# Substitutions in a minibinder against a DUF2268 domain-containing protein

The target was a DUF2268 domain-containing protein from Pseudomonadota.

Target sequence: MRALILIASPVALLQAQAAERIVSARHIVVQTDDVTRFFKVLDANQGRPSADDLQHGYLDAGTDALRSFTDRRIGSMERLARAIQDKPALFAKARTCATALPSIRTRVAAAVDRLGALLPSARFPPVTVLVGRGNSGGVTTEAGVVIGLEALCNADWMQTDIGDRFVHLIAHEYVHVQQPGARVDIEQPTLLYQTLLEGGAEYVAERISGQPANAHLQRWTQGRECALERAFLQDSMGTDLSRWLYNGPGDDARRGDLGYWIGYRIAHAYVARAADTRSGVAELLDVQPGNAAALLEASGWQPACGAGGSTQTRMP

Starting binder: MKKRKFKLRRVSDSNPDNDRILTEEEALKVLQDSDLWGGSYEETERGLYAYFDYEGSLMRLRSIPEE

Folding the sequences together gives this model.
């Protein structure tokens, strides 16, 4: 690439102003005030707030993200009040876990800075941490990324260290913000497309957070890679996701969400072959239903079958 | 606001005859009662859509476009 020296033109001035605005936009807000409001309401009401206590002290006083999340996930302050009464251990654990939020905020800011360096077109909506009724740990919404403190604190199948867990999930959701396809309603996505969407997010999230993607799957898949990845290829151009994605935790015979693990491996291979990491990441995150097969081919990824162990299914 | 209709689909099921048509009230209740680990939802110019866990499966909910 030849370096261009832009001398004092209107275009150069506009480019400089855009660069300054991009840098300023990387100073995101991690909003945690809703957590403080929630526990203030609990403390004022002996740990047993009424729906009205929560309505006035939590929801009405809260962020727009909390109001939207209530409409879509909590349902009502009556339901939240009931969850507090029915699941006291969940909220006690959340209170202890909340002490990690200052460190999490710092680490998220660092990850967002690394995202901006890796992906110059990145957007930086706010991250809001709030308290729900136990049914949603992380989500991308019209208000930005929203994290359910109590649900994520209780997600012990994820990273043992609370800070690592929060930073990883926030990074994953924040990468979805960067993916046009994550917000597009596709009638029947192929398994390959959806796997690249999720695996791309896991790969980039690891790059910006430093947290290992899919560690529990990496352990379970040892010795099973060839068989799993060959089975994935057989399914990949179909529209049945149920064996690979969004299928719960699984068990000792077969873990759930193996598509995240496979998608990560394809994403890693794709970026490793890119001549320029930033363009490779941008292309990976811009995966489309129509180019998913081309991305797979360009990655050079093939099932890990020992380069010649099978006389059967080999990638052409 | 307007009384939209919604389509609820089990993502693993490619048969459109198994789609459920919901009122807006029913759709919001499904979304509220679901788990949404790493899923998303968004209001777009074509309406609302969301992916979430419900009844043991990944489900997709989206508004039906008005004509």
């Amino acid at each position: 690439m030849r370096a261009l020296i832009l001398i004092a033109s209107p275009v150069a001035l506009l480019q400089a102003q855009a660069a300054e605005r991009i840098v300023s936009a990387r100073h995101i807000v991690v909003q945690t005030d809703d957590v403080t409001r929630f526990f203030k309401v609990l403390d004022a009401n002996q740990g047993r707030p009424s729906a009205d206590d929560l309505q006035h002290g939590y929801l009405d006083a809260g962020t727009d993200a909390l109001r939207s999340f209530t409409d879509r996930r909590i349902g009502s302050m009556e339901r939240l009040a009931r969850a507090i009464q029915d699941k006291p251990a969940l909220f006690a654990k959340a209170r202890t876990c909340a002490t990690a939020l200052p460190s999490i905020r710092t680490r998220v800011a660092a990850a967002v800075d690394r995202l901006g360096a890796l992906l110059p077109s990145a957007r930086f909506p706010p991250v809001t941490v709030l308290v729900g009724r136990g049914n949603s740990g992380g989500v991308t919404t019209e208000a930005g990324v929203v994290i359910g403190l109590e649900a994520l604190c209780n997600a012990d199948w994820m990273q043992t260290d609370i800070g690592d867990r929060f930073v990883h999930l926030i990074a994953h959701e924040y990468v979805h913000v960067q993916q046009p396809g994550a917000r597009v309603d596709i009638e029947q996505p192929t398994l390959l497309y959806q796997t690249l969407l999720e695996g791309g997010a896991e790969y980039v999230a690891e790059r910006i957070s430093g947290q290992p993607a899919n560690a529990h799957l990496q352990r379970w898949t040892q010795g099973r890679e060839c068989a799993l990845e060959r089975a994935f290829l057989q399914d990949s151009m179909g529209t049945d996701l149920s064996r690979w994605l969004y299928n719960g935790p699984g068990d000792d015979a077969r873990r759930g969400d193996l598509g995240y693990w496979i998608g990560y491996r394809i994403a890693h291979a794709y970026v490793a072959r890119a001549a320029d990491t930033r363009s490779g990441v941008a292309e990976l995150l811009d995966v489309q239903p129509g180019n998913a097969a081309a991305l797979l081919e360009a990655s050079g990824w093939q099932p890990a079958c020992g380069a010649g162990g099978s006389t059967q299914t080999r990638m052409p | 606001m307007k009384k939209r209709k919604f389509k609820l689909r089990r993502v693993s099921d490619s048969n459109p005859d198994n789609d459920r048509i919901l009122t807006e009230e029913e759709a919001l209740k499904v979304l509220q009662d679901s788990d949404l680990w790493g899923g998303s939802y968004e209001e777009t110019e074509r309406g609302l859509y969301a992916y979430f866990d419900y009844e043991g499966s990944l489900m997709r909910l989206r508004s039906i476009p008005e004509e």

All structures and outcomes below were computed by prediction, and none was measured in an assay.

## The binder's strands and target residues 183–187

Trial 1 combined E42Y, Y49E and R60K. Of the two designs, the starting parent and this variant, the better predicted binder was the variant. Binder E42, on strand 3, had formed a salt bridge with target R183. Y42 still lay against R183 and also reached target T140, T141 and E142. On strand 4, E49 gave up the tyrosine's packing and hydrogen bonds along target R183 to D185, and put a negative charge near D185. On strand 5, K60 kept the salt bridge to target D185 and the hydrogen bond to the I186 backbone, but lost E187.

The broader packing of Y42 plausibly outweighed these losses, though the trial could not separate the substitutions. All three were carried forward as the new parent.

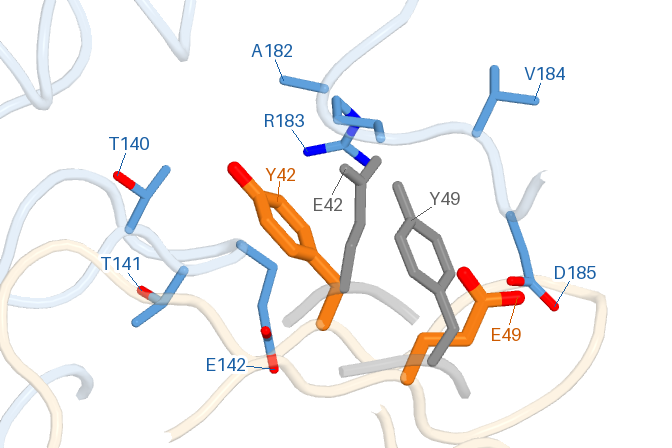
E42Y and Y49E near target T140 to E142 and A182 to D185, with old side chains in gray, new ones in orange and target residues in blue. In every panel, a dashed line is a polar contact in that particular model; a bond that most other predictions lack is treated as absent in the text.

Trial 2 made R9K on strand 1. Incorporating it was predicted to leave affinity about the same. Binder R9 had formed a salt bridge with target E187 and a hydrogen bond to its backbone, whereas K9 found no lasting partner. Elsewhere, binder S12 gained a backbone hydrogen bond with target S242, and binder Y42 came off target R183. Either the arginine's contacts mattered little or the changes balanced. The parent was kept.

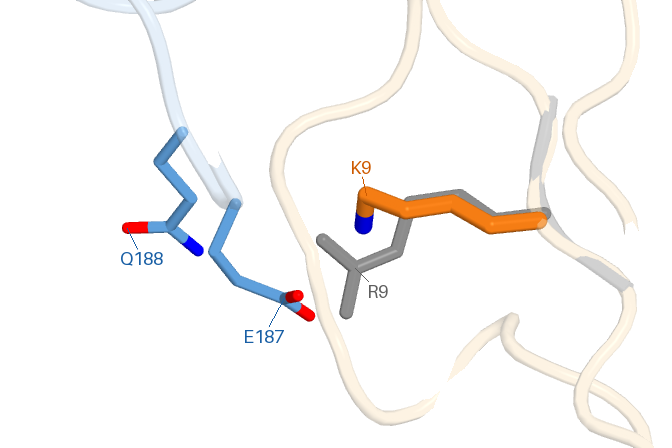
R9K beside target E187 and Q188.

## The loop after the binder's helix, and strand 1

Trial 3 made L36S. Predicted binding strength was higher than for the parent. Binder L36 had rested against target R73 while making a backbone hydrogen bond with target N135. S36 kept that bond and shed the packing, and neighboring binder W37 gained a backbone hydrogen bond with target G138. A small polar side chain may have let the loop settle more closely against this glycine-rich stretch of the target. L36S joined the parent.

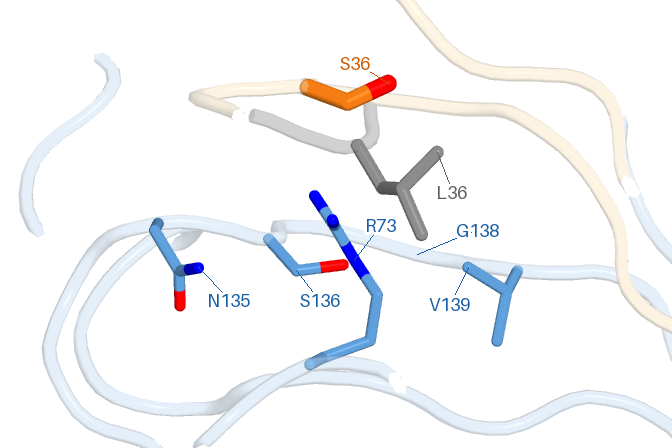
L36S with target R73, N135, S136, G138 and V139.

Trial 4 repeated R9K, now alongside S36. In short, the prediction was no real change. Binder R9 had both packed against target E187 and paired with its charge, while K9 only grazed it. Similar results in two backgrounds suggested that this salt bridge was dispensable. R9 stayed.

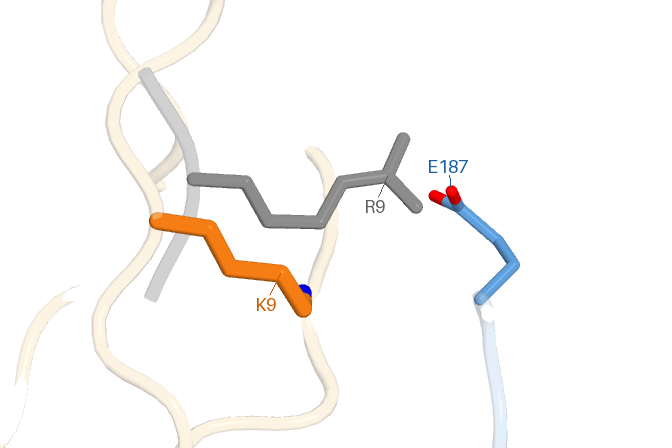
R9K next to target E187.

Trial 5 made D35N in the loop. Between parent and variant, neither was the better predicted binder. Binder D35 had only brushed target R73 and N135, and the asparagine did the same, adding a faint contact with target G134. The acid had formed no salt bridge with R73, which may explain why its charge was not missed. The substitution was not kept.

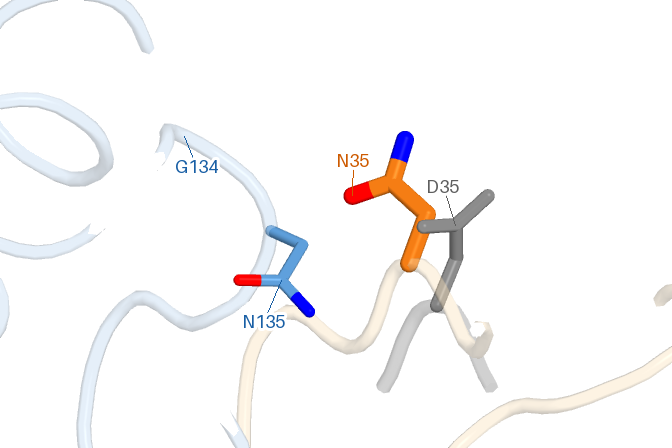
D35N beside target G134 and N135.

## Strand 3 and its neighbors along target V139 to E142

Trial 6 combined L31Q, Y41H and Y42E. Incorporating them was predicted to reduce affinity sharply. On the binder's helix, L31 had packed against target R72 and made a backbone hydrogen bond to R73, but Q31 scarcely reached either. Binder H41 kept the backbone pairing with target T140 and the packing on R72 and T141, and hydrogen-bonded to S68, but lost the tyrosine's contacts with F69 and V139. Binder E42 retained only a glancing contact with target E142, itself an acid. The backbone bond from binder W37 to target G138 also disappeared.

Packing had thinned at all three sites, so no single substitution could be blamed. The parent stood.

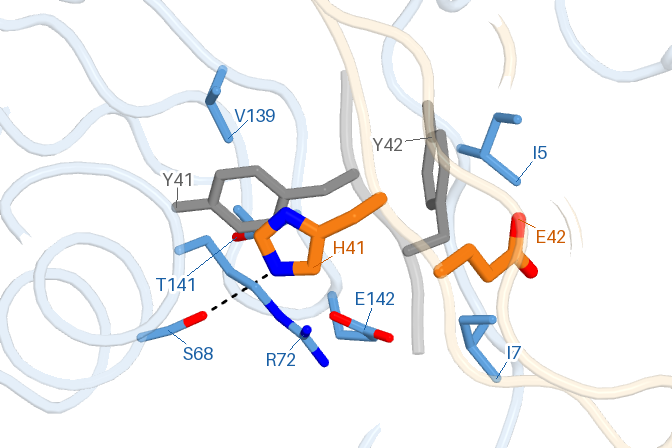
Y41H and Y42E among target residues including S68, R72, V139, T141 and E142.

Trial 7 made Y42R alone. Modelled binding was far weaker than for the parent. Binder Y42 had spanned target T140, T141, E142 and R183, whereas R42 lay against target A182 and hydrogen-bonded to its backbone. The binder shifted, gaining contacts with target R183, E187 and Y246 but losing the backbone bonds from its own S36 and W37 to target N135 and G138.

A flexible cation was probably a poor replacement for a flat ring beside target R183, and the cost appeared to spread to the loop. Y42 was retained.

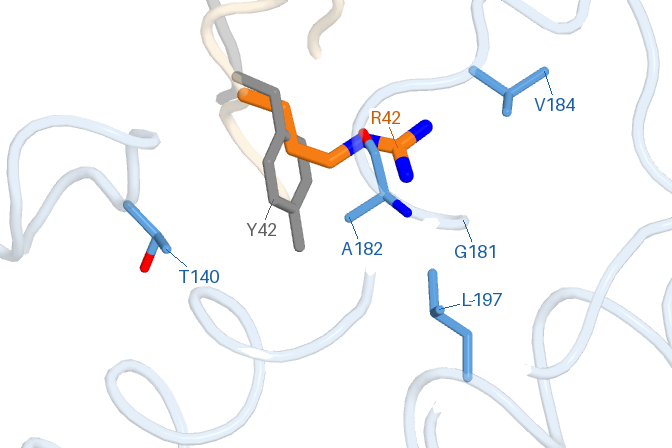
Y42R near target T140, G181, A182 and V184, with the old binder laid onto the new pose.

Trial 8 combined Y42F, L58F and R62I. The computed verdict was likely no change in binding. Binder F42 still covered target T140, T141 and E142, though no longer R183. F58 leaned on target Y246 as the leucine had. I62 lost the arginine's salt bridges to target D185 and E187 and made no stable contact in their place.

Unless opposing effects cancelled, the ring at binder position 42 mattered more than its hydroxyl, which would also fit the results with glutamate and arginine there. None of the three was carried forward.

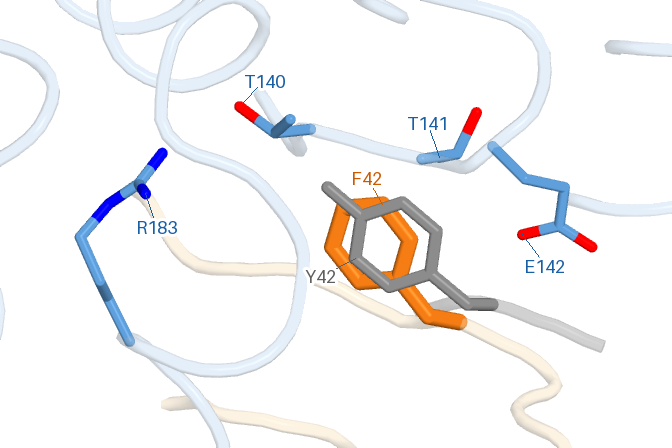
Y42F against target T140, T141, E142 and R183.

## The loop facing target R73 and W157

Trial 9 made S34T. Of the two designs, the parent was by far the better predicted binder. The side chain of binder S34 had hydrogen-bonded to target R73, and its backbone to target N135. T34 bonded to both through its backbone only. Threonine also has a hydroxyl, but its extra methyl may have kept that group from facing R73 or strained the loop. The modest change in contacts did not fully explain so large a drop. S34 stayed.

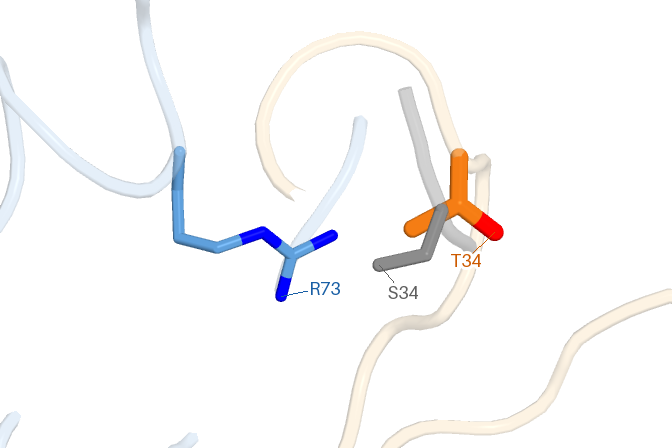
S34T beside target R73.

Trial 10 made W37Y. Incorporating it was not expected to alter affinity appreciably. In the parent, binder W37 had packed against target W157 and M158, with backbone hydrogen bonds to G137 and G138. Y37 kept the G138 bond and settled against target A151, A155 and W157. This largely nonpolar patch apparently accepted either aromatic side chain. The parent kept W37.

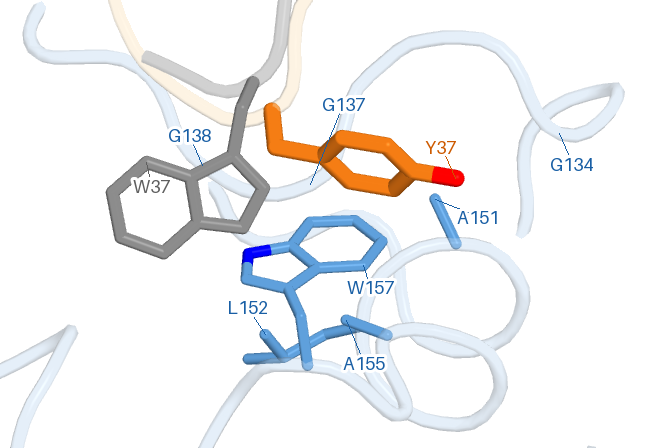
W37Y with target residues including G137, G138, A151, A155 and W157.

## Around target Q188 and Y246, and the binder's helix

Trial 11 combined L31V, S57E and K60E. Computed binding strength was lower than for the parent. Binder V31 kept its backbone bond to target R73 and packed there instead of on R72. E57 lost the serine's faint contact with target Y246. E60 gave up the lysine's salt bridge to target D185 and hydrogen bond to I186, and only skimmed Q188 and P189. The binder moved, bringing its V11 onto target D240 and L241 but breaking, among other contacts, the bond from its W37 to target G138.

Reversing a charge near acidic target D185 and E187 was a plausible cause, although it was not tested alone. The variant was dropped.

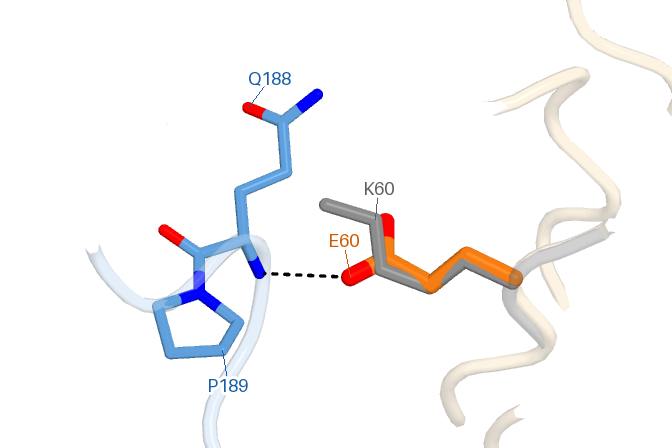
K60E near target Q188 and P189, with the old binder laid onto the new pose.

Trial 12 made S14P in the loop after strand 1. In brief, predicted binding was about unchanged. Binder S14 had sat at the fringe of target Q188 and T239. P14 made a backbone hydrogen bond to Q188 and packed against target D240. The contacts did not explain why this closer approach brought no gain. S14 remained.

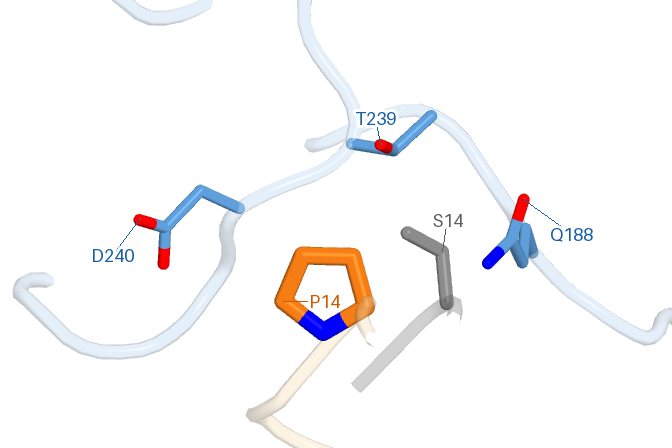
S14P beside target Q188, T239 and D240.

Trial 13 combined S12M, D33M and L58F. Between parent and variant, the prediction strongly favored the parent. There, binder S12 had rested on target L241, D33 had formed a salt bridge with target R79, and L58 had lain against target Y246. The variant could not be placed reliably on the target, so its contacts could not be read.

L58F had been tolerated within trial 8, which pointed tentatively to added bulk at position 12 or the lost charge at 33. All three were discarded.

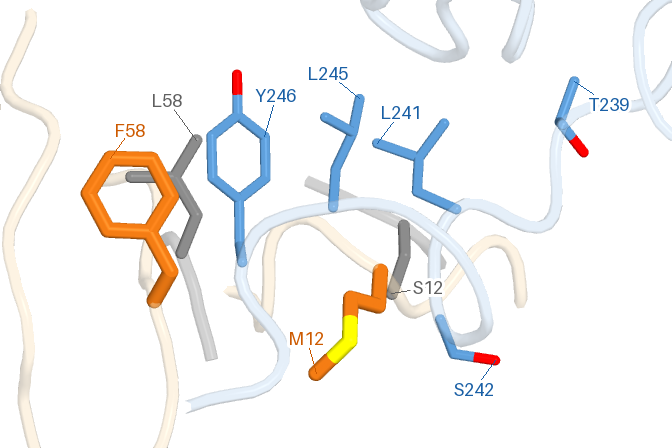
S12M and L58F with target T239, L241, S242, L245 and Y246.

## Strand 3 at target V139

Trial 14 made Y41T. Incorporating it was predicted to boost affinity. Binder Y41 had packed against target S68, F69, R72, V139 and T141 and hydrogen-bonded to the F69 backbone. T41 kept only the V139 contact and the backbone pairing with target T140. The binder shifted, bringing its K7 onto target E187, its R9 onto target Q188, and its R4 near the like charge of target R72. Binder S12 left target L241, and the backbone bonds from binder W37 and G39 to target G138 and T140 were lost.

The local contacts alone did not explain the gain. Threonine favors strands, and its smaller size may have let the sheet seat better overall. Y41T was kept.

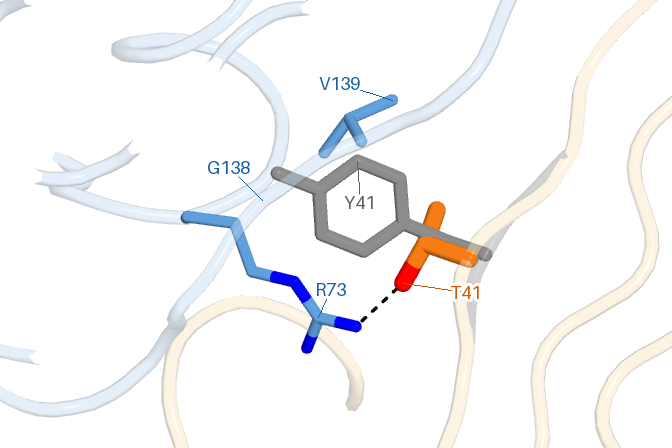
Y41T near target R73, G138 and V139, with the old binder laid onto the new pose.

## The whole interface

The best design came from trial 14 and carried L36S, Y41T, E42Y, Y49E and R60K. It was predicted to bind far better than the starting binder, with a confidently modelled interface.

Final binder: MKKRKFKLRRVSDSNPDNDRILTEEEALKVLQDSDSWGGSTYETERGLEAYFDYEGSLMKLRSIPEE

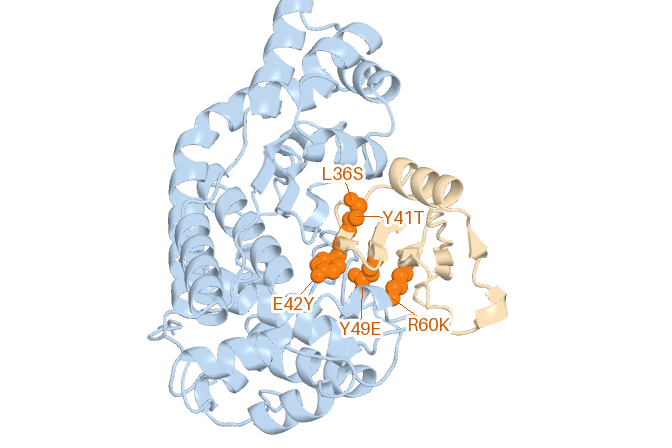
The whole final complex, with the target in pale blue, the binder in pale orange and side chains that differ from the start as orange spheres.

The predictions favored a binder whose loop and strand 3 followed target N135 to E142 closely. That meant serines at binder positions 34 and 36, both finally hydrogen-bonded to target R73, and an aromatic at 37 against target W157. It also meant threonine at 41 on target V139, and an aromatic at 42 between target T140 and R183. With less certainty, since the evidence came from combined substitutions, they favored leucine at 31 by target R72, an acid at 33 facing target R79, and lysine at 60 near target D185 to E187.

Binder positions 9, 14 and 35 tolerated the substitutions tried, as did 58 and 62 in combination. The predictions argued most clearly against threonine at 34 and arginine at 42, and more tentatively against glutamate at 42 or 60 and methionines at 12 and 33.